# Design review: a minibinder against ribosomal protein uL22

The binder covers a largely helical face of large ribosomal subunit protein uL22 from the Patescibacteria group, where exposed leucines lie among charged side chains. It is a 76-residue minibinder and meets this surface mainly through its second and third helices.

Target sequence: MANASAKLSNYRQSPRKVRLVADLVRGKRTDVALALLTHLPKRAAEPMAKLIRSALANARSKHVSSNELVISRIEVGQGIVFKRFMPRARGKASPIRKKTSHITLELSQPAPAKK

Starting binder sequence: DILKILSKDTSFDTLLMTLVSMIWEIMDKIEEEEDDGDGDGEEYEEYVDELIDLFYEAKRNDDKELVRRVIRRILQ

Backbone model:
């Protein structure tokens, strides 16, 4: 059961790139994830860190303790694809596809210990 | 600086993040060459595919040494 969530749509980075980051932080406490993201370039880390912080703010507005929350779900989907036609020196136009990503992040309380 | 990251005291998660950062830089270079319309990206795409496969293999198996080997390969 998710306690808080945040979404980012049409982020100008491809899903392949974003999924690498998403897979590294999935399942981690938010403080651990934020610390790990400091090892990445800002362009890779910033959207994920912003999503985590937004979800934490949403959790605070619901009076949920944010210190125990883990990233229980993170999904990366393809957003819109921009097509650009760049004239080449030989006069040939070639399509260039610029992919974007949708990122959905959910925070939940850690599962209670069970036998 | 990167050599310090390869030390045996570096956590598995930190090594994985370093590898992801390196893969991102390679993918950015491929994208820049595609934007110029003069890229020979097919060989780079196979190289990137291999790096991503090794990343997931290392993560799946908790294989810290595999991550170090891949990082060293990229740096040479």
């Amino acid at each position: 059961m998710a306690n808080a969530s945040a979404k980012l749509s049409n982020y100008r980075q491809s899903p392949r790139k974003v999924r690498l980051v998403a897979d590294l932080v999935r399942g981690k406490r938010t403080d651990v994830a934020l610390a790990l993201l400091t090892h990445l370039p800002k362009r890779a880390a910033e959207p994920m860190a912003k999503l985590i912080r937004s979800a934490l703010a949403n959790a605070r507005s619901k009076h949920v303790s944010s210190n125990e929350l883990v990233i229980s779900r993170i999904e990366v989907g393809q957003g819109i694809v921009f097509k650009r036609f760049m004239p080449r020196a030989r006069g040939k136009a070639s399509p260039i596809r610029k992919k974007t990503s949708h990122i959905t992040l959910e925070l939940s309380q850690p599962a209670p210990a069970k036998k | 600086d990167i050599l310090k990251i390869l030390s045996k005291d570096t956590s598995f998660d930190t090594l994985l993040m370093t590898l992801v950062s390196m893969i991102w830089e390679i993918m950015d270079k491929i994208e820049e060459e595609e934007d110029d319309g003069d890229g020979d990206g097919e060989e780079y795409e196979e190289y990137v595919d291999e790096l991503i496969d090794l990343f997931y293999e290392a993560k799946r198996n908790d294989d810290k040494e595999l991550v170090r080997r891949v990082i060293r390969r990229i740096l040479q």

Every structure here, and every gain, loss or tie, is a computed estimate rather than a measurement. Substitutions are always in the binder, and each trial is made on and compared with the incumbent, the best design so far.

At the start, binder helix 2 lies across target Leu20, Leu24, Leu36 and Leu40, with its Trp24 reaching target Gln13, Lys17, Val21, Arg43 and Ala44. Helix 3 covers target Arg16, Leu20, Asp23 and Leu24.

## Trial 1: Glu31Arg + Asp35Ser + Gly37Ala + Lys59Tyr

Following Glu31Arg + Asp35Ser + Gly37Ala + Lys59Tyr, predicted affinity decreases relative to the starting design. Binder positions 31 and 35, in helix 2, lose their salt bridges to target Lys17 and Lys98, and loop position 37 loses its backbone hydrogen bond to target Arg88. Tyr59 reproduces the lysine's contacts with target Asp23 and Leu24. Lost charge pairing is a plausible cause, though no substitution is isolated.

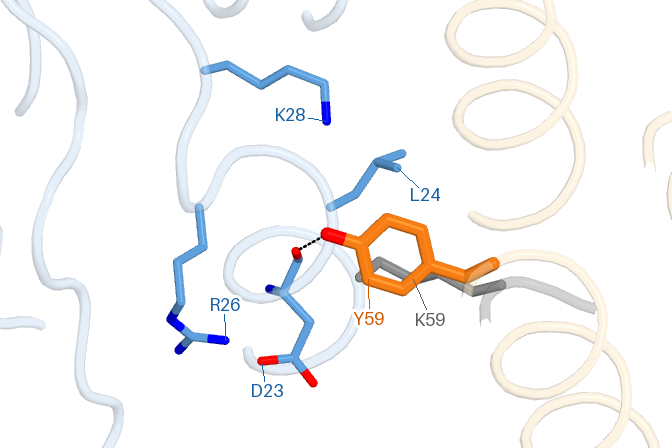
Lys59Tyr beside target Asp23, Leu24, Arg26 and Lys28, with the old side chain gray, the new one orange and target residues blue. Here and below, any dashes link polar atoms that lie close in one sampled model; only those that persist from model to model count as bonds in the text.

## Trial 2: Val20Phe

The takeaway for Val20Phe is that predicted binding deteriorates. This helix 2 valine rests against target Leu20, Leu24 and Leu40. Phenylalanine keeps these partners and adds target Val21, but binder Asp13, Leu16 and Ile23 all lose packing. The ring may be too bulky for the site, propping its neighbors away from the surface.

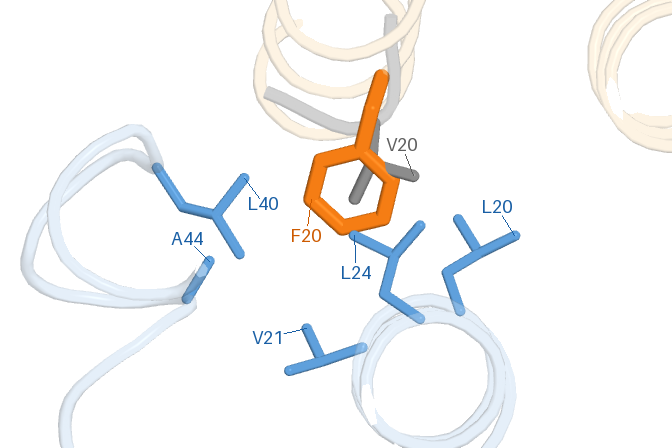
Val20Phe among target Leu20, Val21, Leu24, Leu40 and Ala44.

## Trial 3: Leu16Trp + Glu34Arg + Asp36Ser + Gly37Asp

Leu16Trp + Glu34Arg + Asp36Ser + Gly37Asp is expected to impair binding. Trp16 meets target Leu24 as the leucine does, and Arg34 finds no partner. Ser36 and Asp37 only graze the target around Arg97, and the bond to target Arg88 disappears. Binder Ile52 and Tyr56 also come off target Leu20, and binder Trp24 off target Val21, suggesting a looser hydrophobic center.

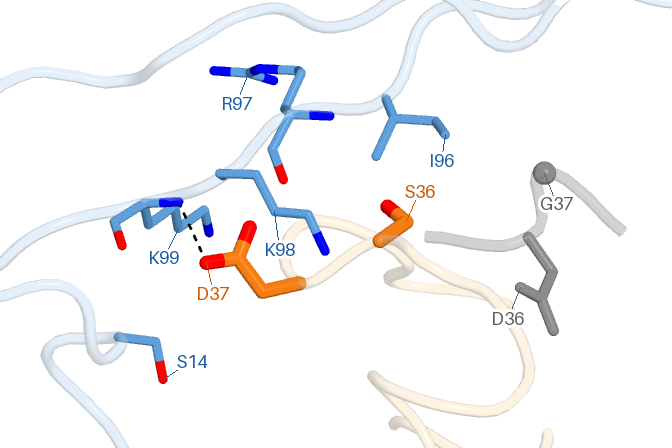
Gly37Asp and Asp36Ser near target Ser14, Ile96, Arg97, Lys98 and Lys99, with the old binder laid onto the new pose.

## Trial 4: Met17Ala

With Met17Ala, modelled affinity increases over the incumbent. The helix 2 methionine spans target Leu24, Leu36 and Leu40, whereas alanine touches target Leu24 and His39. Binder Ser21 gains a hydrogen bond to that histidine's backbone, while binder Leu16, Val20 and Phe55 ease off target Leu24.

A small side chain that favors helix may let the binder settle toward the histidine, a better fit in this setting despite the packing surrendered. This design becomes the incumbent.

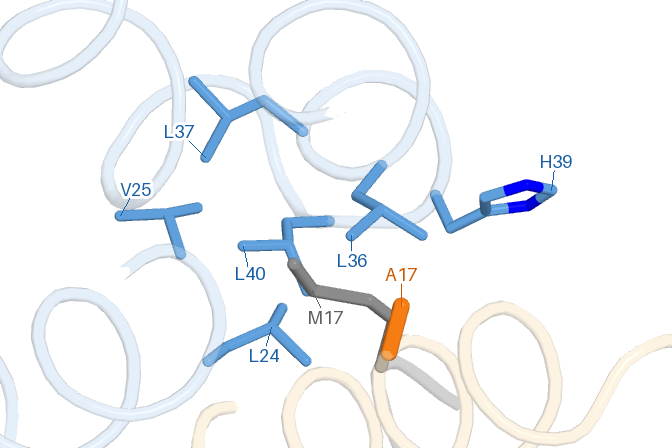
Met17Ala with target Leu24, Val25, Leu36, Leu37, His39 and Leu40.

## Trial 5: Ser21Ala + Leu54Asp

For Ser21Ala + Leu54Asp, the prediction is that binding holds steady. Ala21 still lies against target Leu40 but cannot form the serine's hydrogen bond to target His39, which suggests that this bond is dispensable. Position 54, in helix 3, makes no lasting target contact with either side chain. Neither substitution is carried forward here.

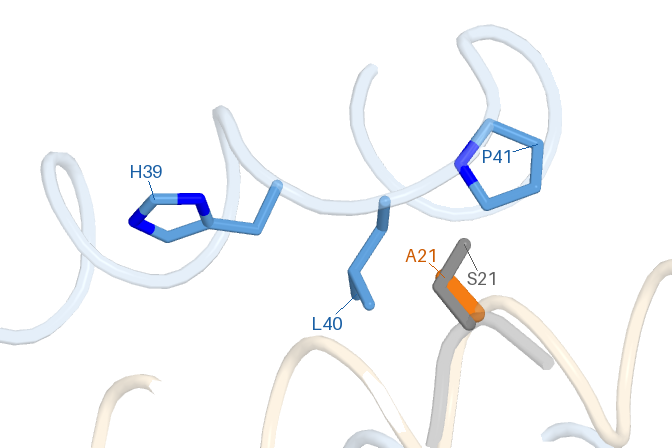
Ser21Ala beside target His39, Leu40 and Pro41.

## Trial 6: Asp28Gln

Asp28Gln probably makes no difference to binding, as modelled. The helix 2 aspartate forms salt bridges with target Lys17 and Arg43, while glutamine offers only a hydrogen bond to the lysine. Binder Glu31 picks up a hydrogen bond to target Ser14. A neutral polar group appears sufficient at position 28, perhaps because exposed salt bridges compete with water.

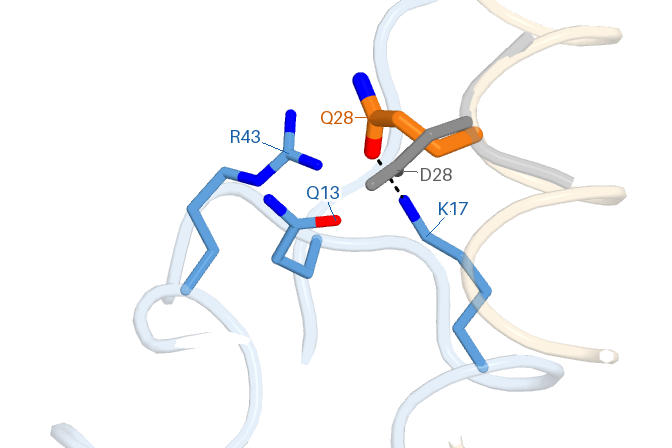
Asp28Gln with target Gln13, Lys17 and Arg43.

## Trial 7: Asp13Glu + Glu25Gln + Asp49Met + Tyr56His

Computed affinity after Asp13Glu + Glu25Gln + Asp49Met + Tyr56His is maintained. Glu13 loses the salt bridge to target Lys28, Gln25 stays against target Pro41, and Met49 replaces charge pairing with packing on target Arg16. His56 preserves the hydrogen bond to target Asp23 but leaves target Leu20. Binder Val20 regains target Leu24, which may offset some of the losses.

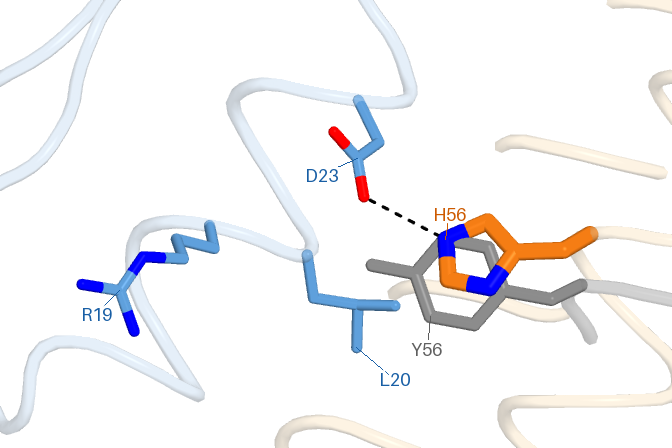
Tyr56His near target Arg19, Leu20 and Asp23.

## Trial 8: Ala17Gln + Tyr56Trp

The verdict on Ala17Gln + Tyr56Trp is that predicted binding deteriorates. Gln17 trades target Leu24 for Leu36, while binder Thr14 and Ser21 lose their hold on target His39 and Leu40. Trp56 keeps the hydrogen bond to target Asp23 and leaves target Leu20, much as histidine does in trial 7. That resemblance casts suspicion on the polar glutamine among the leucines, although the pair is not separated.

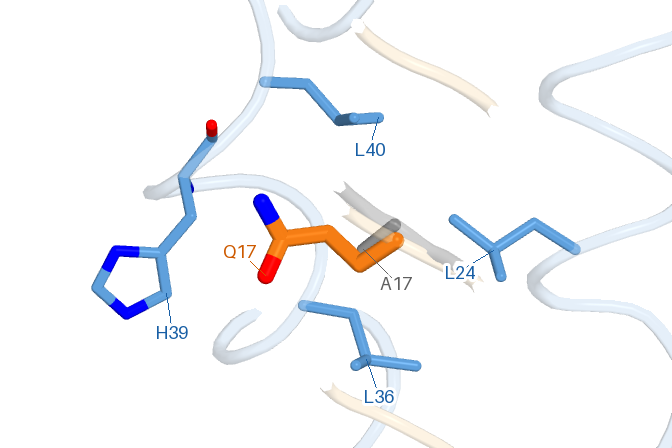
Ala17Gln among target Leu24, Leu36, His39 and Leu40.

## Trial 9: Val20Pro + Ile23Phe + Glu25Val + Val48Pro

Val20Pro + Ile23Phe + Glu25Val + Val48Pro is predicted to impair binding severely. No reliable bound arrangement emerges, so new contacts cannot be described. In the incumbent, binder Val20 and Ile23 cover target Leu20, Glu25 meets target Pro41, and Val48 skims target Arg16. Proline lacks the backbone hydrogen that a helix needs, so placing it within both binding helices likely disrupts them.

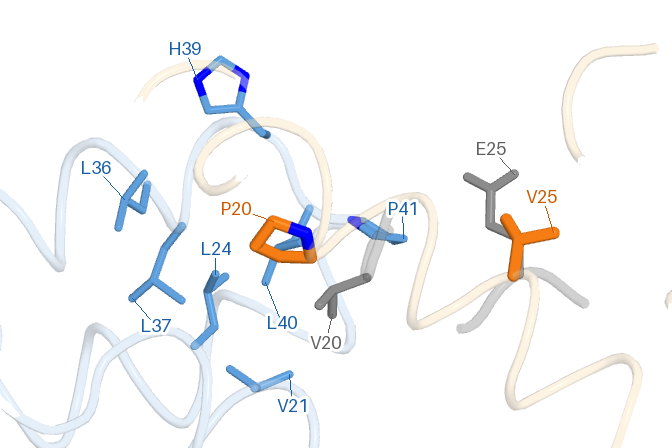
Val20Pro and Glu25Val laid onto the earlier design's pose, near target Val21, Leu24, Leu36, His39, Leu40 and Pro41.

## Trial 10: Asp13Ala + Ile23Val + Asp36Ala + Phe55Asp

Following Asp13Ala + Ile23Val + Asp36Ala + Phe55Asp, predicted affinity falls sharply. Ala13 gives up the salt bridge to target Lys28, Val23 still reaches target Leu20, and position 36 remains unpartnered. In helix 3, Asp55 hardly meets the target Leu20 that phenylalanine covers, and neighboring binder Tyr56 loses both its packing there and its hydrogen bond to target Asp23. A charge beside the hydrophobic patch is the leading suspect.

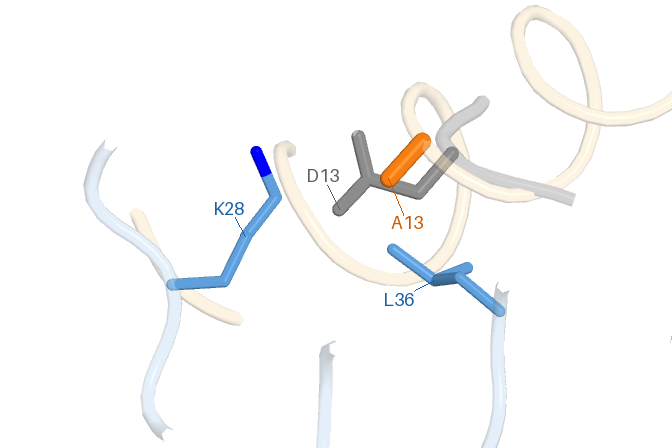
Asp13Ala with target Lys28 and Leu36.

## Trial 11: Glu45Arg + Asp49Asn

The takeaway for Glu45Arg + Asp49Asn is that modelled binding holds steady. Both helix 3 acids pair with target Arg16 in the incumbent. Arg45 makes no stable contact, while Asn49 retains a hydrogen bond to the target arginine. Even charge reversal is tolerated, suggesting that these salt bridges contribute little.

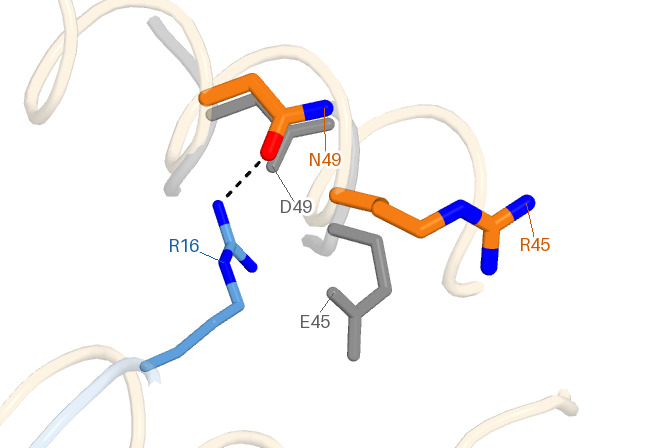
Asp49Asn and Glu45Arg beside target Arg16.

## Trial 12: Asp49Asn

Asp49Asn alone is expected to make no real difference to binding. The amide again substitutes a hydrogen bond for the salt bridge to target Arg16, and binder Ile52 now also leans on that arginine. The charge at position 49 thus appears optional.

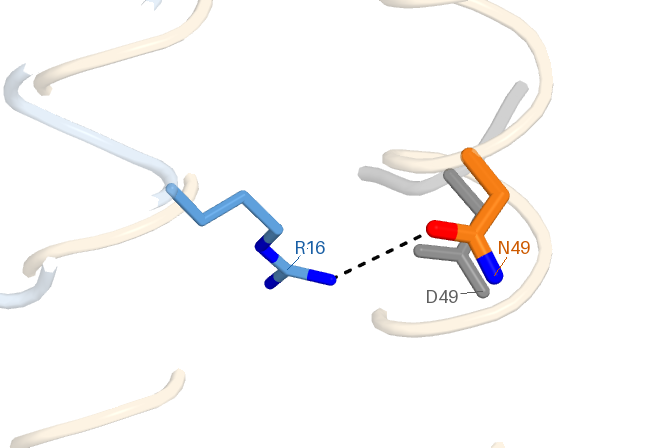
Asp49Asn facing target Arg16.

## Trial 13: Asp38Trp

With Asp38Trp, predicted affinity is maintained. This loop aspartate has no regular partner, whereas tryptophan lies against target Arg90. Aromatic rings often stack well with arginine, but a contact from a flexible, peripheral loop may gain too little to pay for fixing it in place. The incumbent stays.

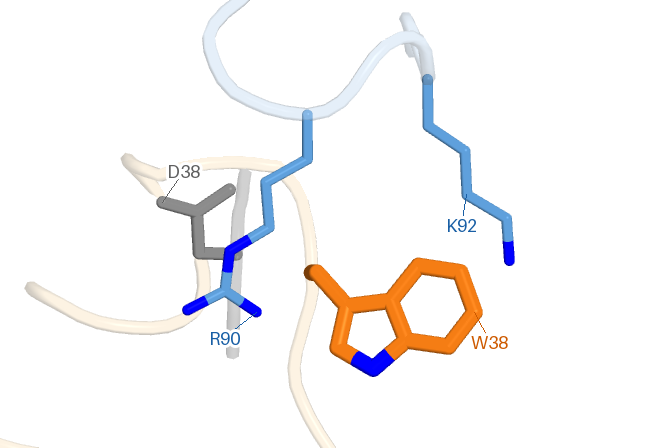
Asp38Trp near target Arg90 and Lys92.

## Trial 14: Leu16Tyr + Glu34Leu + Asp49Glu + Ile52Ala

For Leu16Tyr + Glu34Leu + Asp49Glu + Ile52Ala, computed binding deteriorates greatly. Tyr16 makes fuller contact with target Asp23 and Leu24, but binder Asp13 and Thr14 lose their packing on target Leu36 and His39. Leu34 stays clear of the target, and Glu49 preserves the salt bridge to target Arg16. Ala52 no longer reaches target Leu20. Crowding at position 16 and a gap at 52 could both contribute.

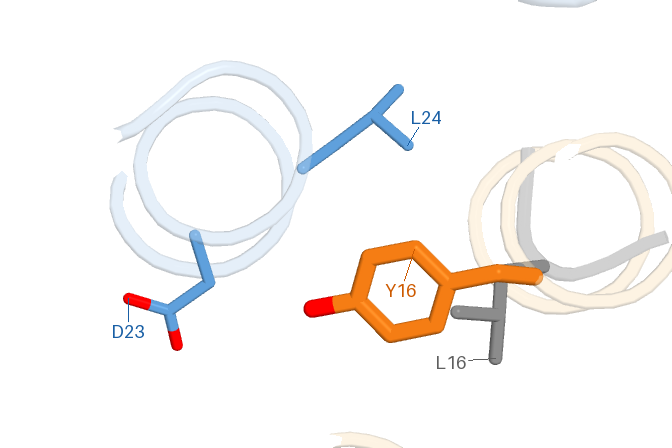
Leu16Tyr beside target Asp23 and Leu24.

## Trial 15: Leu16Ala + Ala17Met + Glu45Lys + Glu57Lys

Leu16Ala + Ala17Met + Glu45Lys + Glu57Lys probably leaves binding unchanged, by prediction. The restored methionine spreads over target Val21, Leu24, Leu36, His39 and Leu40, and Ala16 touches target Leu24. Lys45 forfeits the salt bridge to target Arg16, and position 57 remains out of contact. Methionine is therefore acceptable in this combination, possibly because its smaller neighbor leaves it room. The incumbent keeps Ala17.

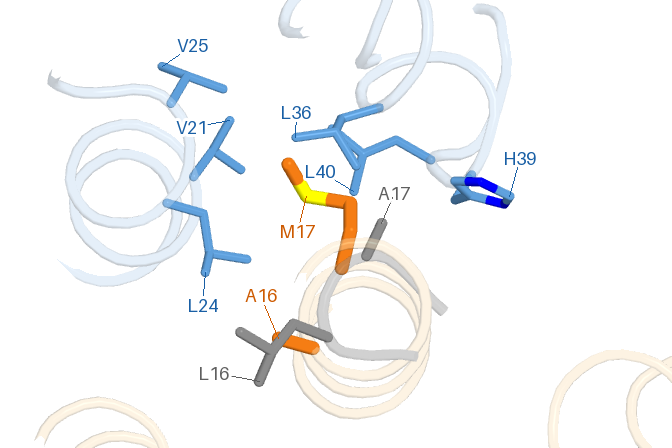
Ala17Met and Leu16Ala with target Val21, Leu24, Val25, Leu36, His39 and Leu40.

## Trial 16: Ser21Ala + Tyr47Phe + Lys59Leu + Glu65Asp

After Ser21Ala + Tyr47Phe + Lys59Leu + Glu65Asp, predicted affinity increases. Ala21 keeps target Leu40 and drops the hydrogen bond to target His39, as in the neutral trial 5. In helix 3, Leu59 rests against target Asp23, which the incumbent's lysine only brushes. Phe47 and Asp65, in helices 3 and 4, have no stable target contact.

Firmer packing at position 59 or a steadier binder fold could explain the gain, but no single substitution can be credited. The whole set passes into the new incumbent.

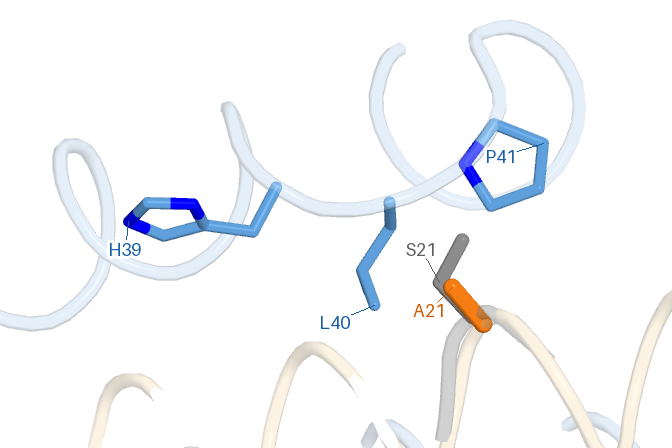
Ser21Ala next to target His39, Leu40 and Pro41.

## Trial 17: Glu31Tyr + Asp36Tyr + Gly37Glu + Ile52Ala

The verdict on Glu31Tyr + Asp36Tyr + Gly37Glu + Ile52Ala is that modelled binding deteriorates badly. Tyr31 loses the salt bridge to target Lys17, and binder Trp24 loses its hydrogen bond to that residue's backbone. Tyr36 finds target Met86 and Ser94, while Glu37 grazes target Pro95. Ala52 abandons target Arg16 and Leu20. Ile52Ala also features in the large loss of trial 14, which implicates it without isolating it.

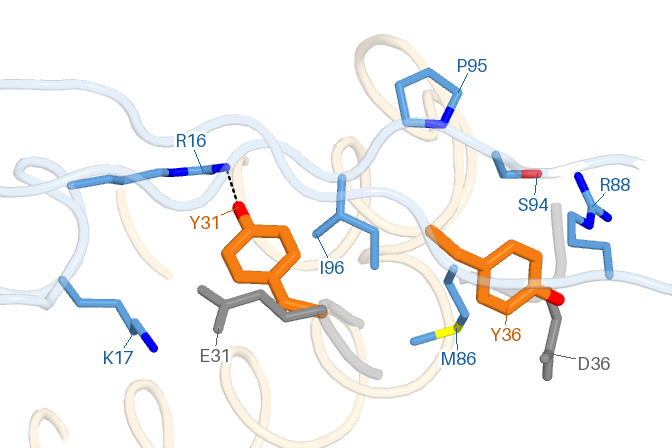
Glu31Tyr and Asp36Tyr with target Arg16, Lys17, Met86, Arg88, Ser94, Pro95 and Ile96.

## Trial 18: Asp36Glu + Asp49Asn

Asp36Glu + Asp49Asn is predicted to have no appreciable effect on binding. Position 36 has no steady partner with either acid, and Asn49 once more hydrogen bonds to target Arg16 in place of the salt bridge, consistent with trials 11 and 12. The incumbent stays.

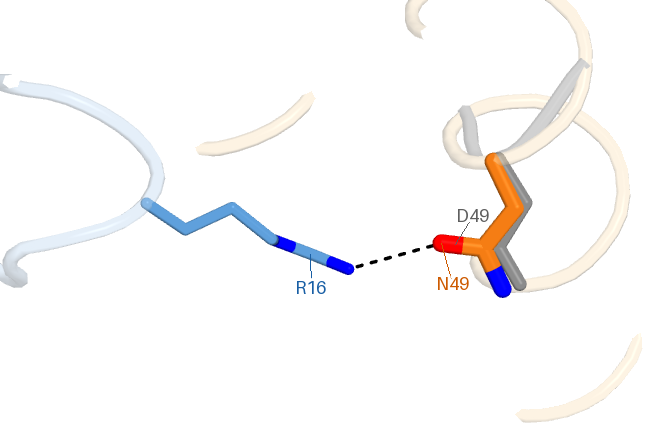
Asp49Asn with target Arg16.

## Trial 19: Glu33Leu + Gly39Pro

Following Glu33Leu + Gly39Pro, computed affinity increases. Neither position has a stable target contact before or after, so the contacts do not explain the gain. Leucine may stabilize the end of helix 2, and proline may stiffen the start of helix 3, where it is more easily accommodated than mid-helix. Both are carried forward.

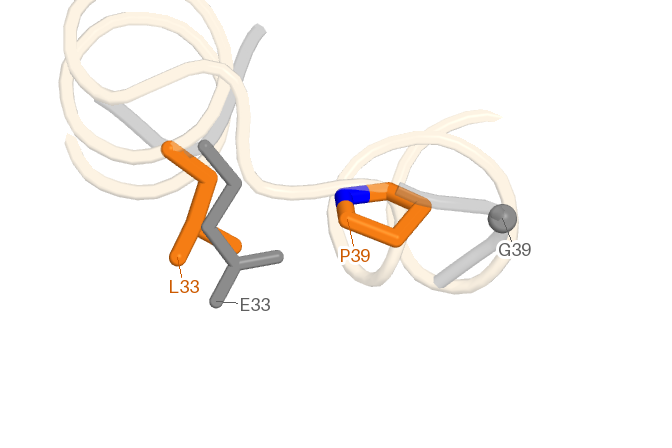
Glu33Leu and Gly39Pro, with no target residue close enough to be drawn.

## The resulting design

The best design is that of trial 19, carrying Met17Ala + Ser21Ala + Glu33Leu + Gly39Pro + Tyr47Phe + Lys59Leu + Glu65Asp. Its predicted binding is far better than that of the start, and its interface is modelled with confidence.

Final binder sequence: DILKILSKDTSFDTLLATLVAMIWEIMDKIEELEDDGDPDGEEYEEFVDELIDLFYEALRNDDKDLVRRVIRRILQ

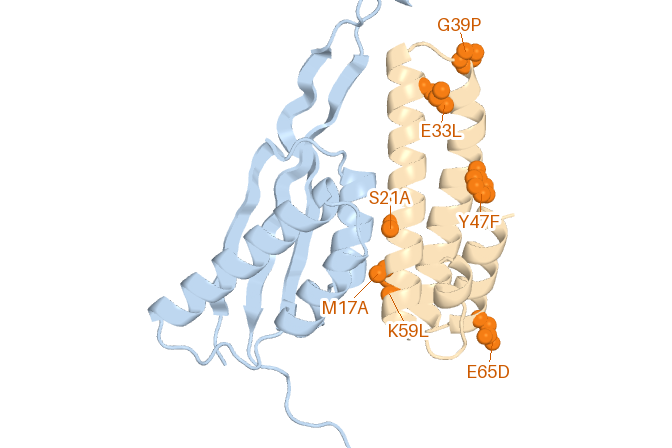
The final complex, with the target pale blue, the binder pale orange and side chains that differ from the start as orange spheres.

## What this target wants from a binder

The predictions favor close hydrophobic coverage of target Leu20 by binder Val20, Ile23, Ile52, Phe55 and Tyr56. Binder Trp24 reaches across target Gln13, Lys17, Val21, Arg43 and Ala44, though it is never substituted and its importance is inferred from contacts. Near target Leu24, His39 and Leu40, compact side chains suit binder positions 17, 20 and 21, with methionine at 17 tolerated in a variant that also shrinks 16. Target Asp23 takes a hydrogen bond from binder position 56 and packing from Leu59.

At the rim, the predictions tolerate losing the acids at binder positions 28, 45 and 49. Glu31 and Asp35, facing target Lys17 and Lys98, are safer kept, since they are replaced only in losing combinations.

The predictions disfavor phenylalanine at binder position 20 and, on the evidence of combined substitutions, aromatics at 16, glutamine at 17, alanine at 52, aspartate at 55 and proline in the middle of the binding helices. New peripheral contacts bring no computed gain here, whereas changes around the turn between helices 2 and 3 can help without touching the target.